Biochemist: The target is a tail assembly chaperone, or possibly one domain of it. Its sequence is MPVMKKEIELDDGRKIWVRQASGMERLKITNIQGKAFRKMRHAGSPEDWTDEQNEEFALIVDEMGGGIESQISTWVPPCILDEDIDPNMLTFDELNTILQFVRGDDTEGSVPFQSSS

The starting minibinder is STVAEEAAELRGLLNDPDYRKLSPESRRLIRRAIRVFLSKLARGGIDDPRYLRQLRRFFRKLIRAGLGLEEIAKAVAFIQAYVDYVVLYPRQ

Predicted structure:
């Protein structure tokens, strides 16, 4: 599955190019999430978790550094393709939009990212 | 219930009065997340409606919790972890 890129419009109207995380980069997030799920073994199958067990899972993910702040700080800067863009000057809404694409959550409007074409 | 029926129930949350009271940014985030997560489950071959019922519970609580954008984004990230595991687990 190819790494994709797309143009994202910032709140001020500027447009920037962003790539998805690579397969290896995405494995790091998957590993944190997998560890969090293993800590939930006592709860049985995830499709049957109670609300309390869902909250327990959320706390475990956050404890392990899988929460949104860590994902933004780790994953977003390397995926911004425009060198003039300082990630520290982007709004939270902009950063979250970029993160959703970086994680592969929103591929609409994207094209293959192949610097080697 | 079926996967199609549960998916419709999940999308129906976008008509919930508490969803409509959210900020434009929060509404966009939630709407996009629901669309993306349904797409990921479908691409992952998930045919058990219980997972969609869990997503509906997650989003219903989120919509009704009176949260700001940052807290909503944190919750969506945790729901994403759930979806990612579900999609990967049956195939791993």
């Amino acid at each position: 599955m190819p790494v994709m890129k797309k143009e994202i419009e910032l709140d001020d109207g500027r447009k920037i190019w962003v790539r998805q995380a690579s397969g290896m980069e995405r494995l790091k997030i998957t590993n944190i999430q997998g560890k969090a799920f293993r800590k939930m073994r006592h709860a049985g199958s995830p499709e049957d978790w109670t609300d309390e067990q869902n909250e327990e899972f959320a706390l475990i993910v956050d404890e392990m550094g899988g929460g949104i702040e860590s994902q933004i700080s780790t994953w977003v800067p390397p995926c911004i393709l425009d060198e003039d863009i300082d990630p520290n000057m982007l709004t939270f809404d902009e950063l979250n939009t970029i993160l959703q694409f970086v994680r592969g959550d929103d591929t609409e409007g994207s094209v293959p990212f192949q610097s080697s074409s | 219930s079926t996967v199609a029926e549960e998916a419709a129930e999940l999308r129906g949350l976008l008509n919930d009065p508490d969803y409509r009271k959210l900020s434009p940014e929060s509404r966009r985030l939630i709407r996009r997340a629901i669309r993306v997560f349904l797409s990921k489950l479908a691409r992952g071959g998930i045919d058990d409606p219980r997972y969609l019922r869990q997503l509906r519970r997650f989003f219903r609580k989120l919509i009704r919790a009176g949260l700001g954008l940052e807290e909503i984004a944190k919750a969506v990230a945790f729901i994403q972890a759930y979806v990612d595991y579900v999609v990967l687990y049956p195939r791993q």

What is the site like?

Structural biologist: It spans helices and loops, mixing acidic target residues such as E47, D62 and D93 with hydrophobic ones such as F57, I68 and F92. The binder faces it with helices 3, 4 and 5. All structures and binding changes here are computed by a model, not measured.

Biochemist: Each mutant is compared with the baseline, the best design so far. Should Y51→R bind worse?

Structural biologist: Yes, it is predicted to. Y51, in binder helix 4, lies against target E47 and hydrogen-bonds to it. Arginine would complement that charge, yet the model cannot place this mutant reliably, suggesting the ring's fit matters.

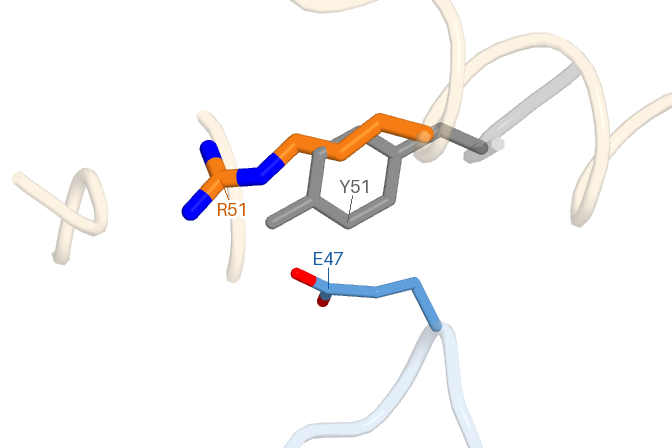
Y51→R beside target E47, with the old side chain gray, the new one orange and target residues blue. In every panel, a dashed line is a polar contact in that particular model; the text follows the consensus of the predictions, so the two can differ.

Biochemist: What is the expected effect of K61→L?

Structural biologist: It is expected to diminish binding. The helix 4 lysine forms a salt bridge with target E55, which leucine cannot do. That may be the cause, though the mutant's docking is uncertain.

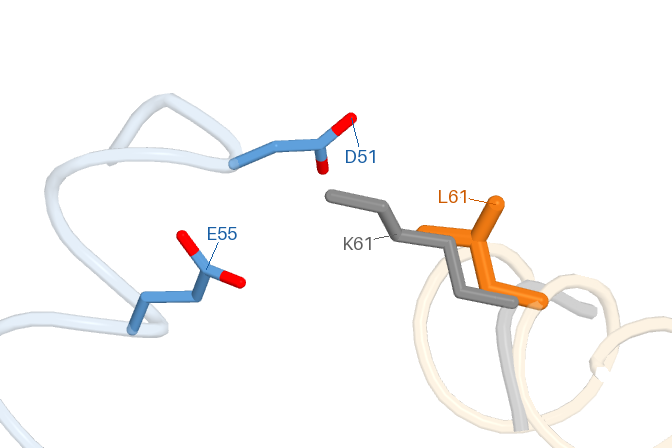
K61→L with target D51 and E55.

Biochemist: Consider E25→L. Does it raise, lower or preserve binding?

Structural biologist: It roughly preserves predicted binding. Either side chain rests against target D93 from helix 3, so removing the negative charge brings no evident benefit. The baseline stays.

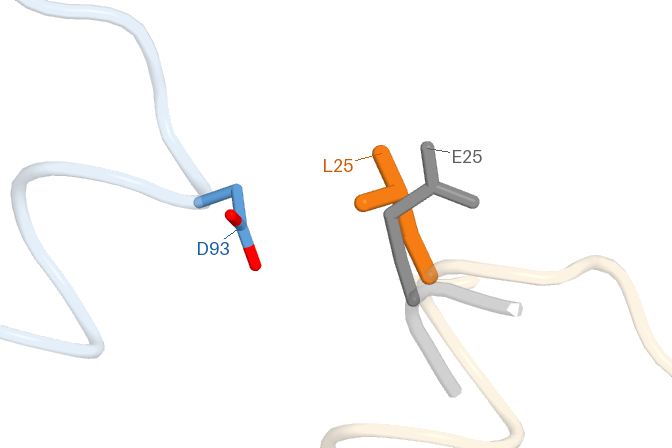
E25→L next to target D93.

Biochemist: True or false: L52→I weakens binding.

Structural biologist: False; it should bind about as well. Neither isomer makes a lasting target contact from helix 4. Binder R32 gains a hydrogen bond to target Q100, but the change is not kept.

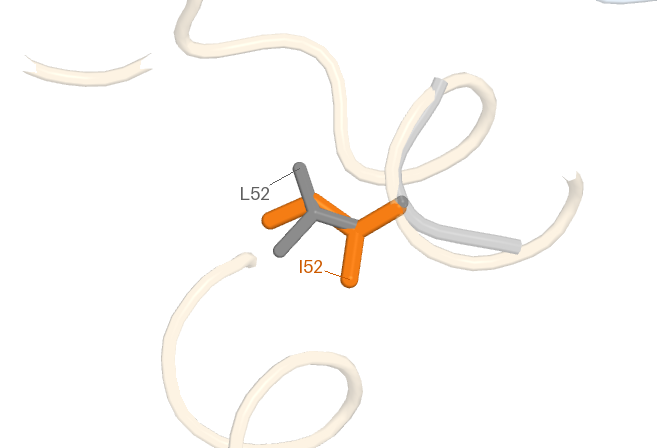
L52→I, with no target residue near enough to draw.

Biochemist: Should K61→R bind worse than the baseline?

Structural biologist: No, the prediction is about the same, so lysine stays. Arginine retains the bridge to target E55 and adds one to D51. Given the leucine result, positive charge seems to be what counts here.

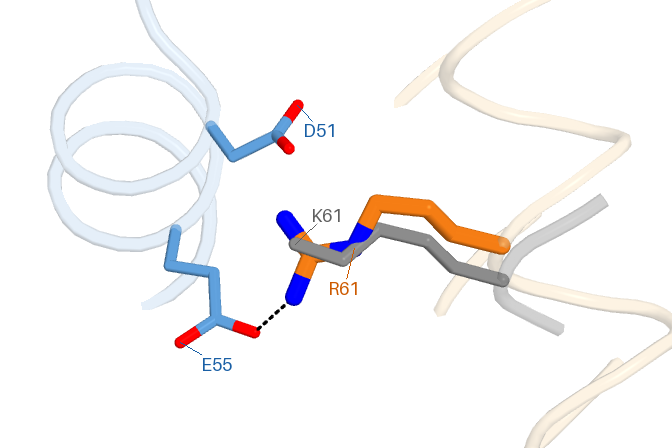
K61→R with target D51 and E55.

Biochemist: What should D48→F do?

Structural biologist: It is expected to weaken binding. This binder loop aspartate sits near target E47, so removing it might relieve repulsion, but no dependable complex emerges. The contacts don't explain the loss.

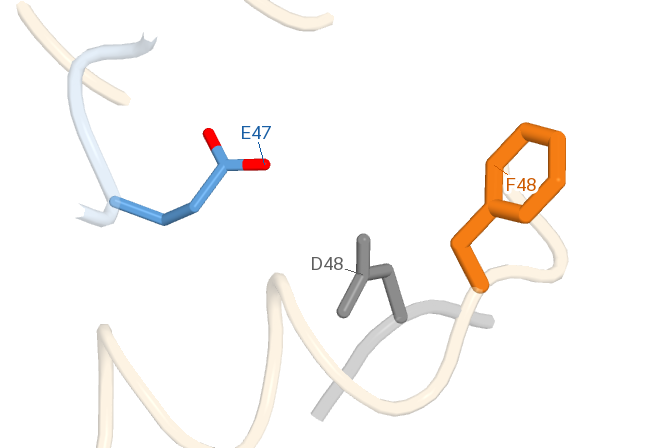
Binder D48→F near target E47.

Biochemist: Does A81→F raise, lower or preserve binding?

Structural biologist: It preserves it in the model. The helix 5 alanine touches target Q33 and F57; phenylalanine also reaches I29, I32, V61 and G66. The broader packing gives no net gain, and alanine stays.

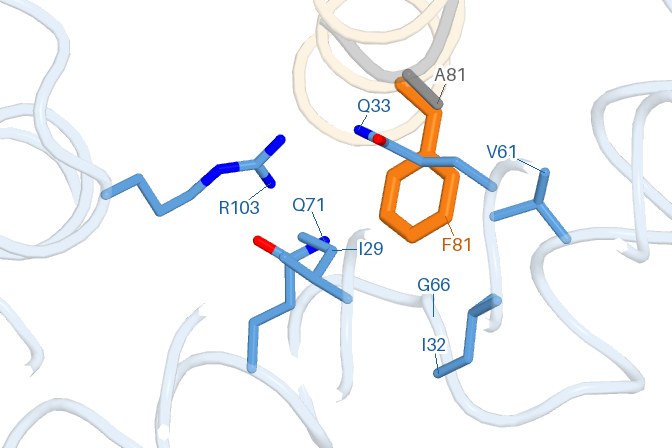
A81→F among target I29, I32, Q33, V61 and G66.

Biochemist: True or false: Y82→R binds less well.

Structural biologist: True, as predicted. From helix 5, the tyrosine packs against target P46 and W49 and hydrogen-bonds to the P46 backbone. The arginine mutant has no trustworthy placement; a flexible, charged chain probably suits those rings poorly.

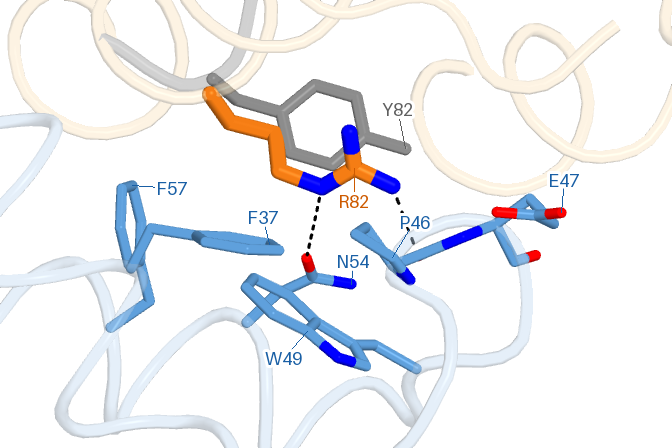
Y82→R near target P46, W49 and F57.

Biochemist: Should F78→H bind worse?

Structural biologist: No, it is predicted to bind far better, and becomes the baseline. The helix 5 phenylalanine lies against target A58, V61 and D62. Histidine keeps A58 and D62 and hydrogen-bonds to the latter, while binder A81 picks up V61. A polar ring plausibly suits the neighboring carboxylate better.

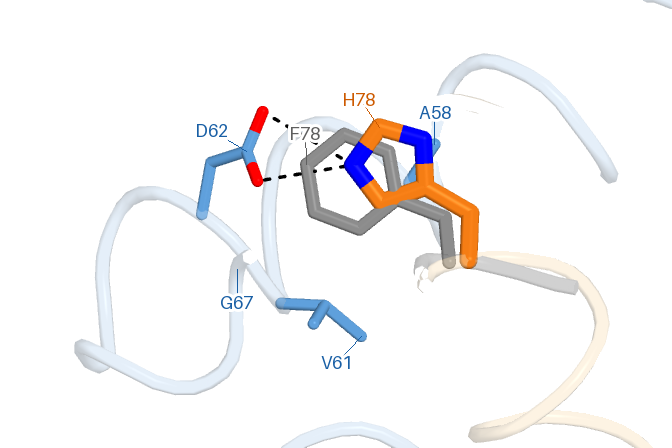
F78→H with target A58, V61 and D62.

Biochemist: What is expected of Y82→L?

Structural biologist: Diminished predicted binding. Leucine touches target W49 and F57 but loses both the packing and the hydrogen bond at P46, and binder Q54 and F58 shed contacts. With arginine also disfavored, the site seems to prefer tyrosine's combination of ring and hydroxyl.

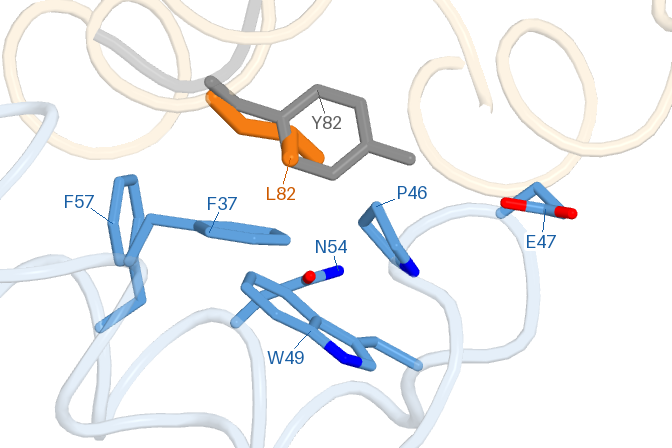
Y82→L near target P46, W49 and F57.

Biochemist: Consider E70→Y/D84→E. Which way does binding go?

Structural biologist: Up, in the prediction, and both helix 5 changes join the baseline. Tyrosine, like the glutamate it replaces, packs against target F92, perhaps more favorably as an aromatic. Position 84 gives up its salt bridge with target R103 and only grazes T30 and Q33, while binder K74 switches from target E69 to D62. Neither change can be credited alone.

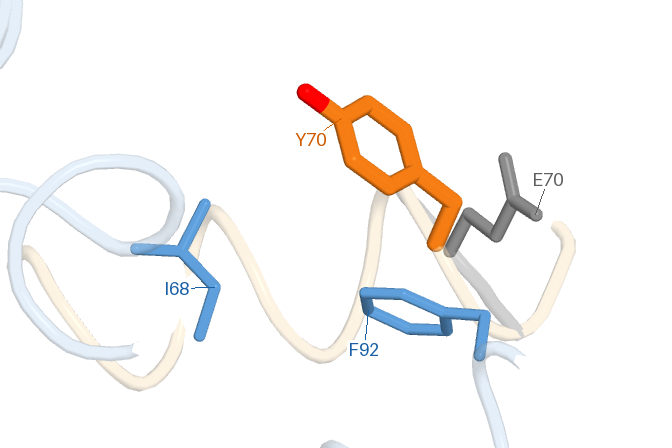
The E70→Y change with target I68 and F92.

Biochemist: True or false: K40→Q weakens binding.

Structural biologist: True, by the model. This helix 3 lysine, originally paired with target D105, now sits near the like-charged R26. Glutamine removes that repulsion but only brushes D105. Binder L29 and R32 lose hold of target Q100, though new contacts form elsewhere, so the cause is unclear.

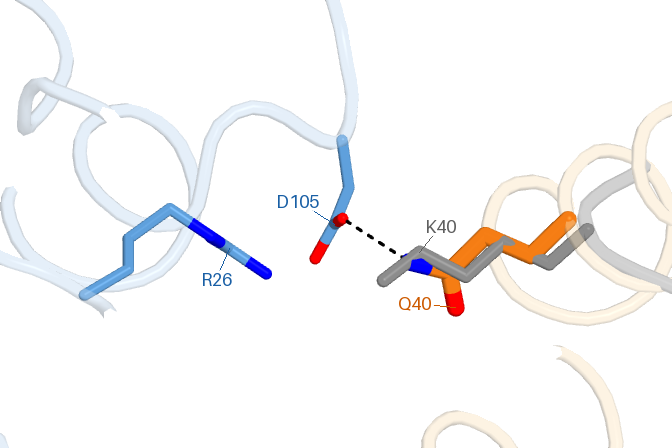
K40→Q with target R26 and D105.

Biochemist: Should A77→H bind worse?

Structural biologist: Yes, far worse in the prediction. The helix 5 alanine sits against target I68. Histidine adds packing with G67 and Q71 and hydrogen bonds to Q71 and the G66 backbone, but binder L69 loses target F92 and L29 loses Q100. The extra bulk may shift the whole binder.

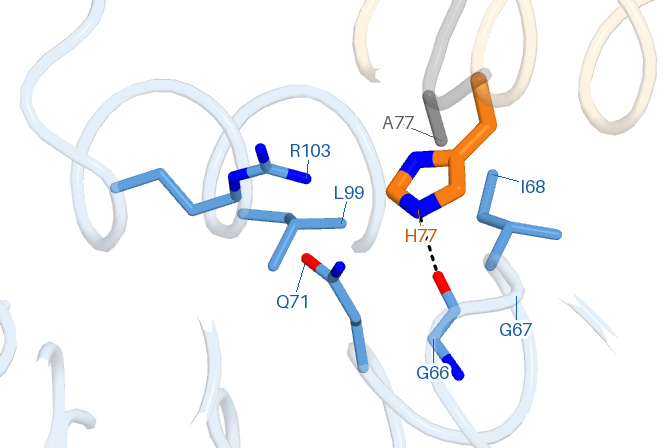
A77→H among target G66, G67, I68 and Q71.

Biochemist: What is the expected effect of L69→S?

Structural biologist: It is expected to reduce binding. The helix 5 leucine covers target F92 and D93. Serine hydrogen-bonds to D93 but leaves F92, and the bridge from binder K74 to target D62 disappears. One polar bond apparently cannot replace that packing.

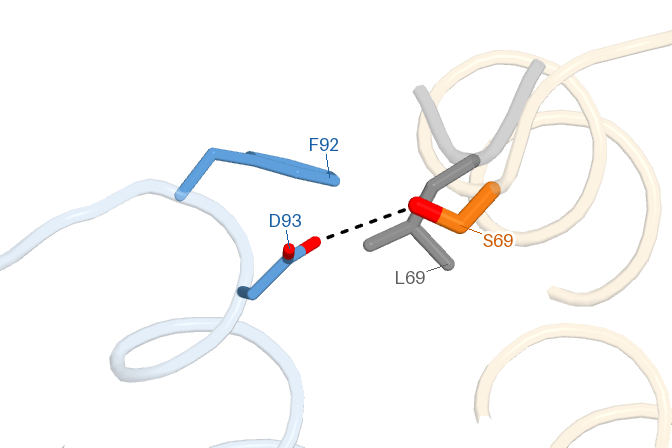
L69→S beside target F92 and D93.

Biochemist: Does A77→M/H78→N raise, lower or preserve binding?

Structural biologist: It lowers predicted binding sharply. Methionine extends beyond target I68 to Q71, L99 and R103. Asparagine keeps A58 but loses D62, as does binder K74. Crowding at 77 and the lost hydrogen bond at 78 are both plausible causes, and this mutant cannot separate them.

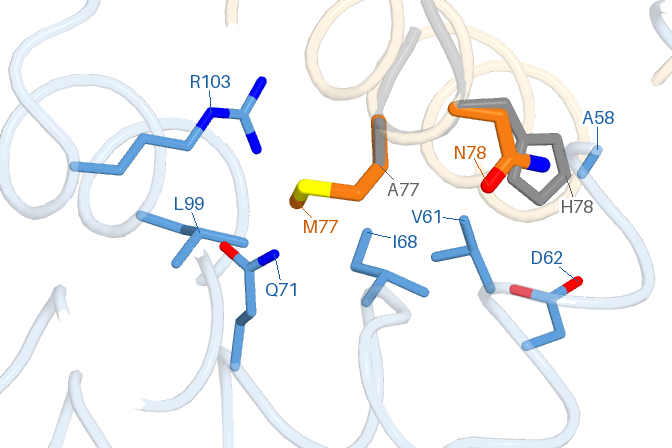
A77→M/H78→N with target A58, D62, I68, Q71, L99 and R103.

Biochemist: True or false: L88→W binds less well.

Structural biologist: False; it is predicted to bind better and becomes the baseline. Both leucine and tryptophan merely skim target T30 from helix 5, although binder E84 now packs against T30. The benefit may be indirect; the contacts explain little.

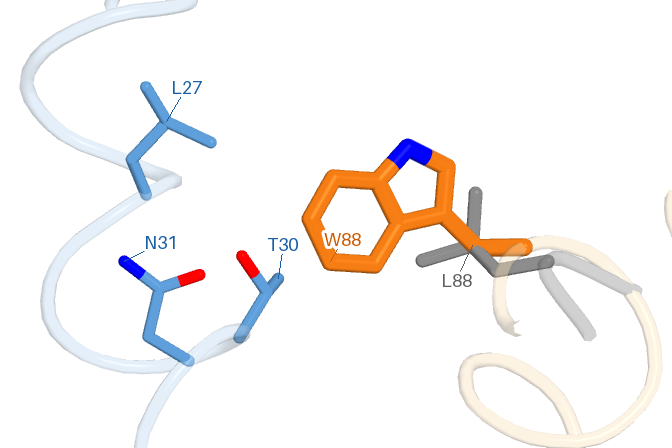
L88→W near target L27, T30 and N31.

Biochemist: Should K74→R/Y89→R bind worse?

Structural biologist: Yes, the model expects so. In helix 5, R74 keeps lysine's contacts with target D62 and I68. In the following loop, Y89 grazes target R38, whereas R89 makes no stable contact. Binder R32 also loses target Q100 and D106. That may contribute, but neither change can be singled out.

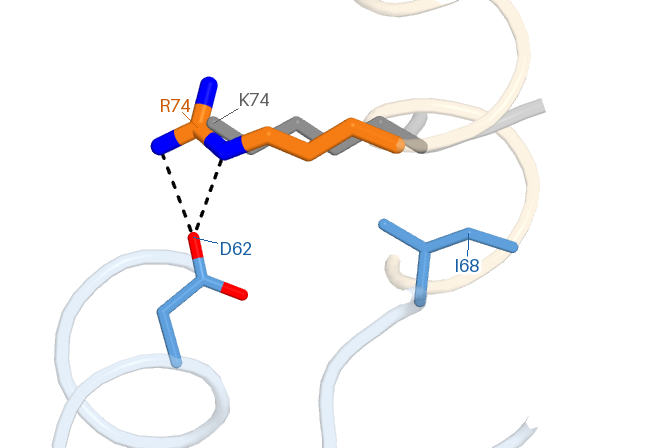
The K74→R change with target D62 and I68.

Biochemist: Which design is best overall?

Structural biologist: The one carrying E70→Y/F78→H/D84→E/L88→W, with a confidently modelled interface and far better predicted binding than the start. Its sequence is STVAEEAAELRGLLNDPDYRKLSPESRRLIRRAIRVFLSKLARGGIDDPRYLRQLRRFFRKLIRAGLGLYEIAKAVAHIQAYVEYVVWYPRQ

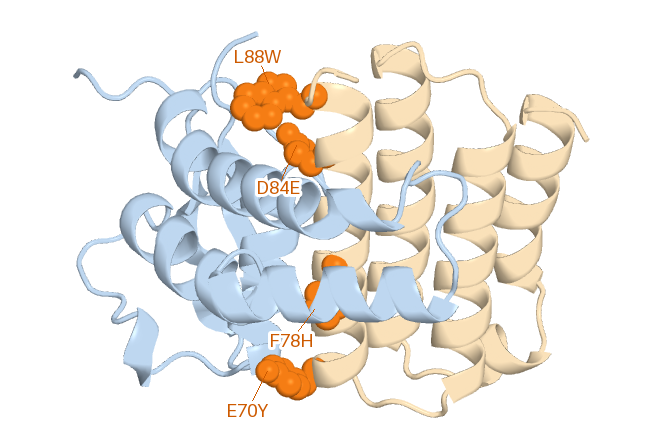
The final complex, target pale blue and binder pale orange, with side chains that differ from the start as orange spheres.

Biochemist: What does this target want from a binder?

Structural biologist: The predictions favor a helix 5 that combines packing with well-placed polar groups: histidine at 78 for target D62, tyrosine at 82 for P46 and W49, leucine at 69 for F92, and a small residue at 77 against I68. They also favor Y70 and E84 as a pair, and tryptophan at 88. Elsewhere, they support keeping binder Y51 against target E47, a positive charge at 61, and K40 and D48, whose roles are less clear.

They argue against bulk at 77, replacing the tyrosines at 51 or 82, and trading hydrophobic packing at 69 for a small polar group. Extra contacts alone, as with phenylalanine at 81, need not improve predicted binding.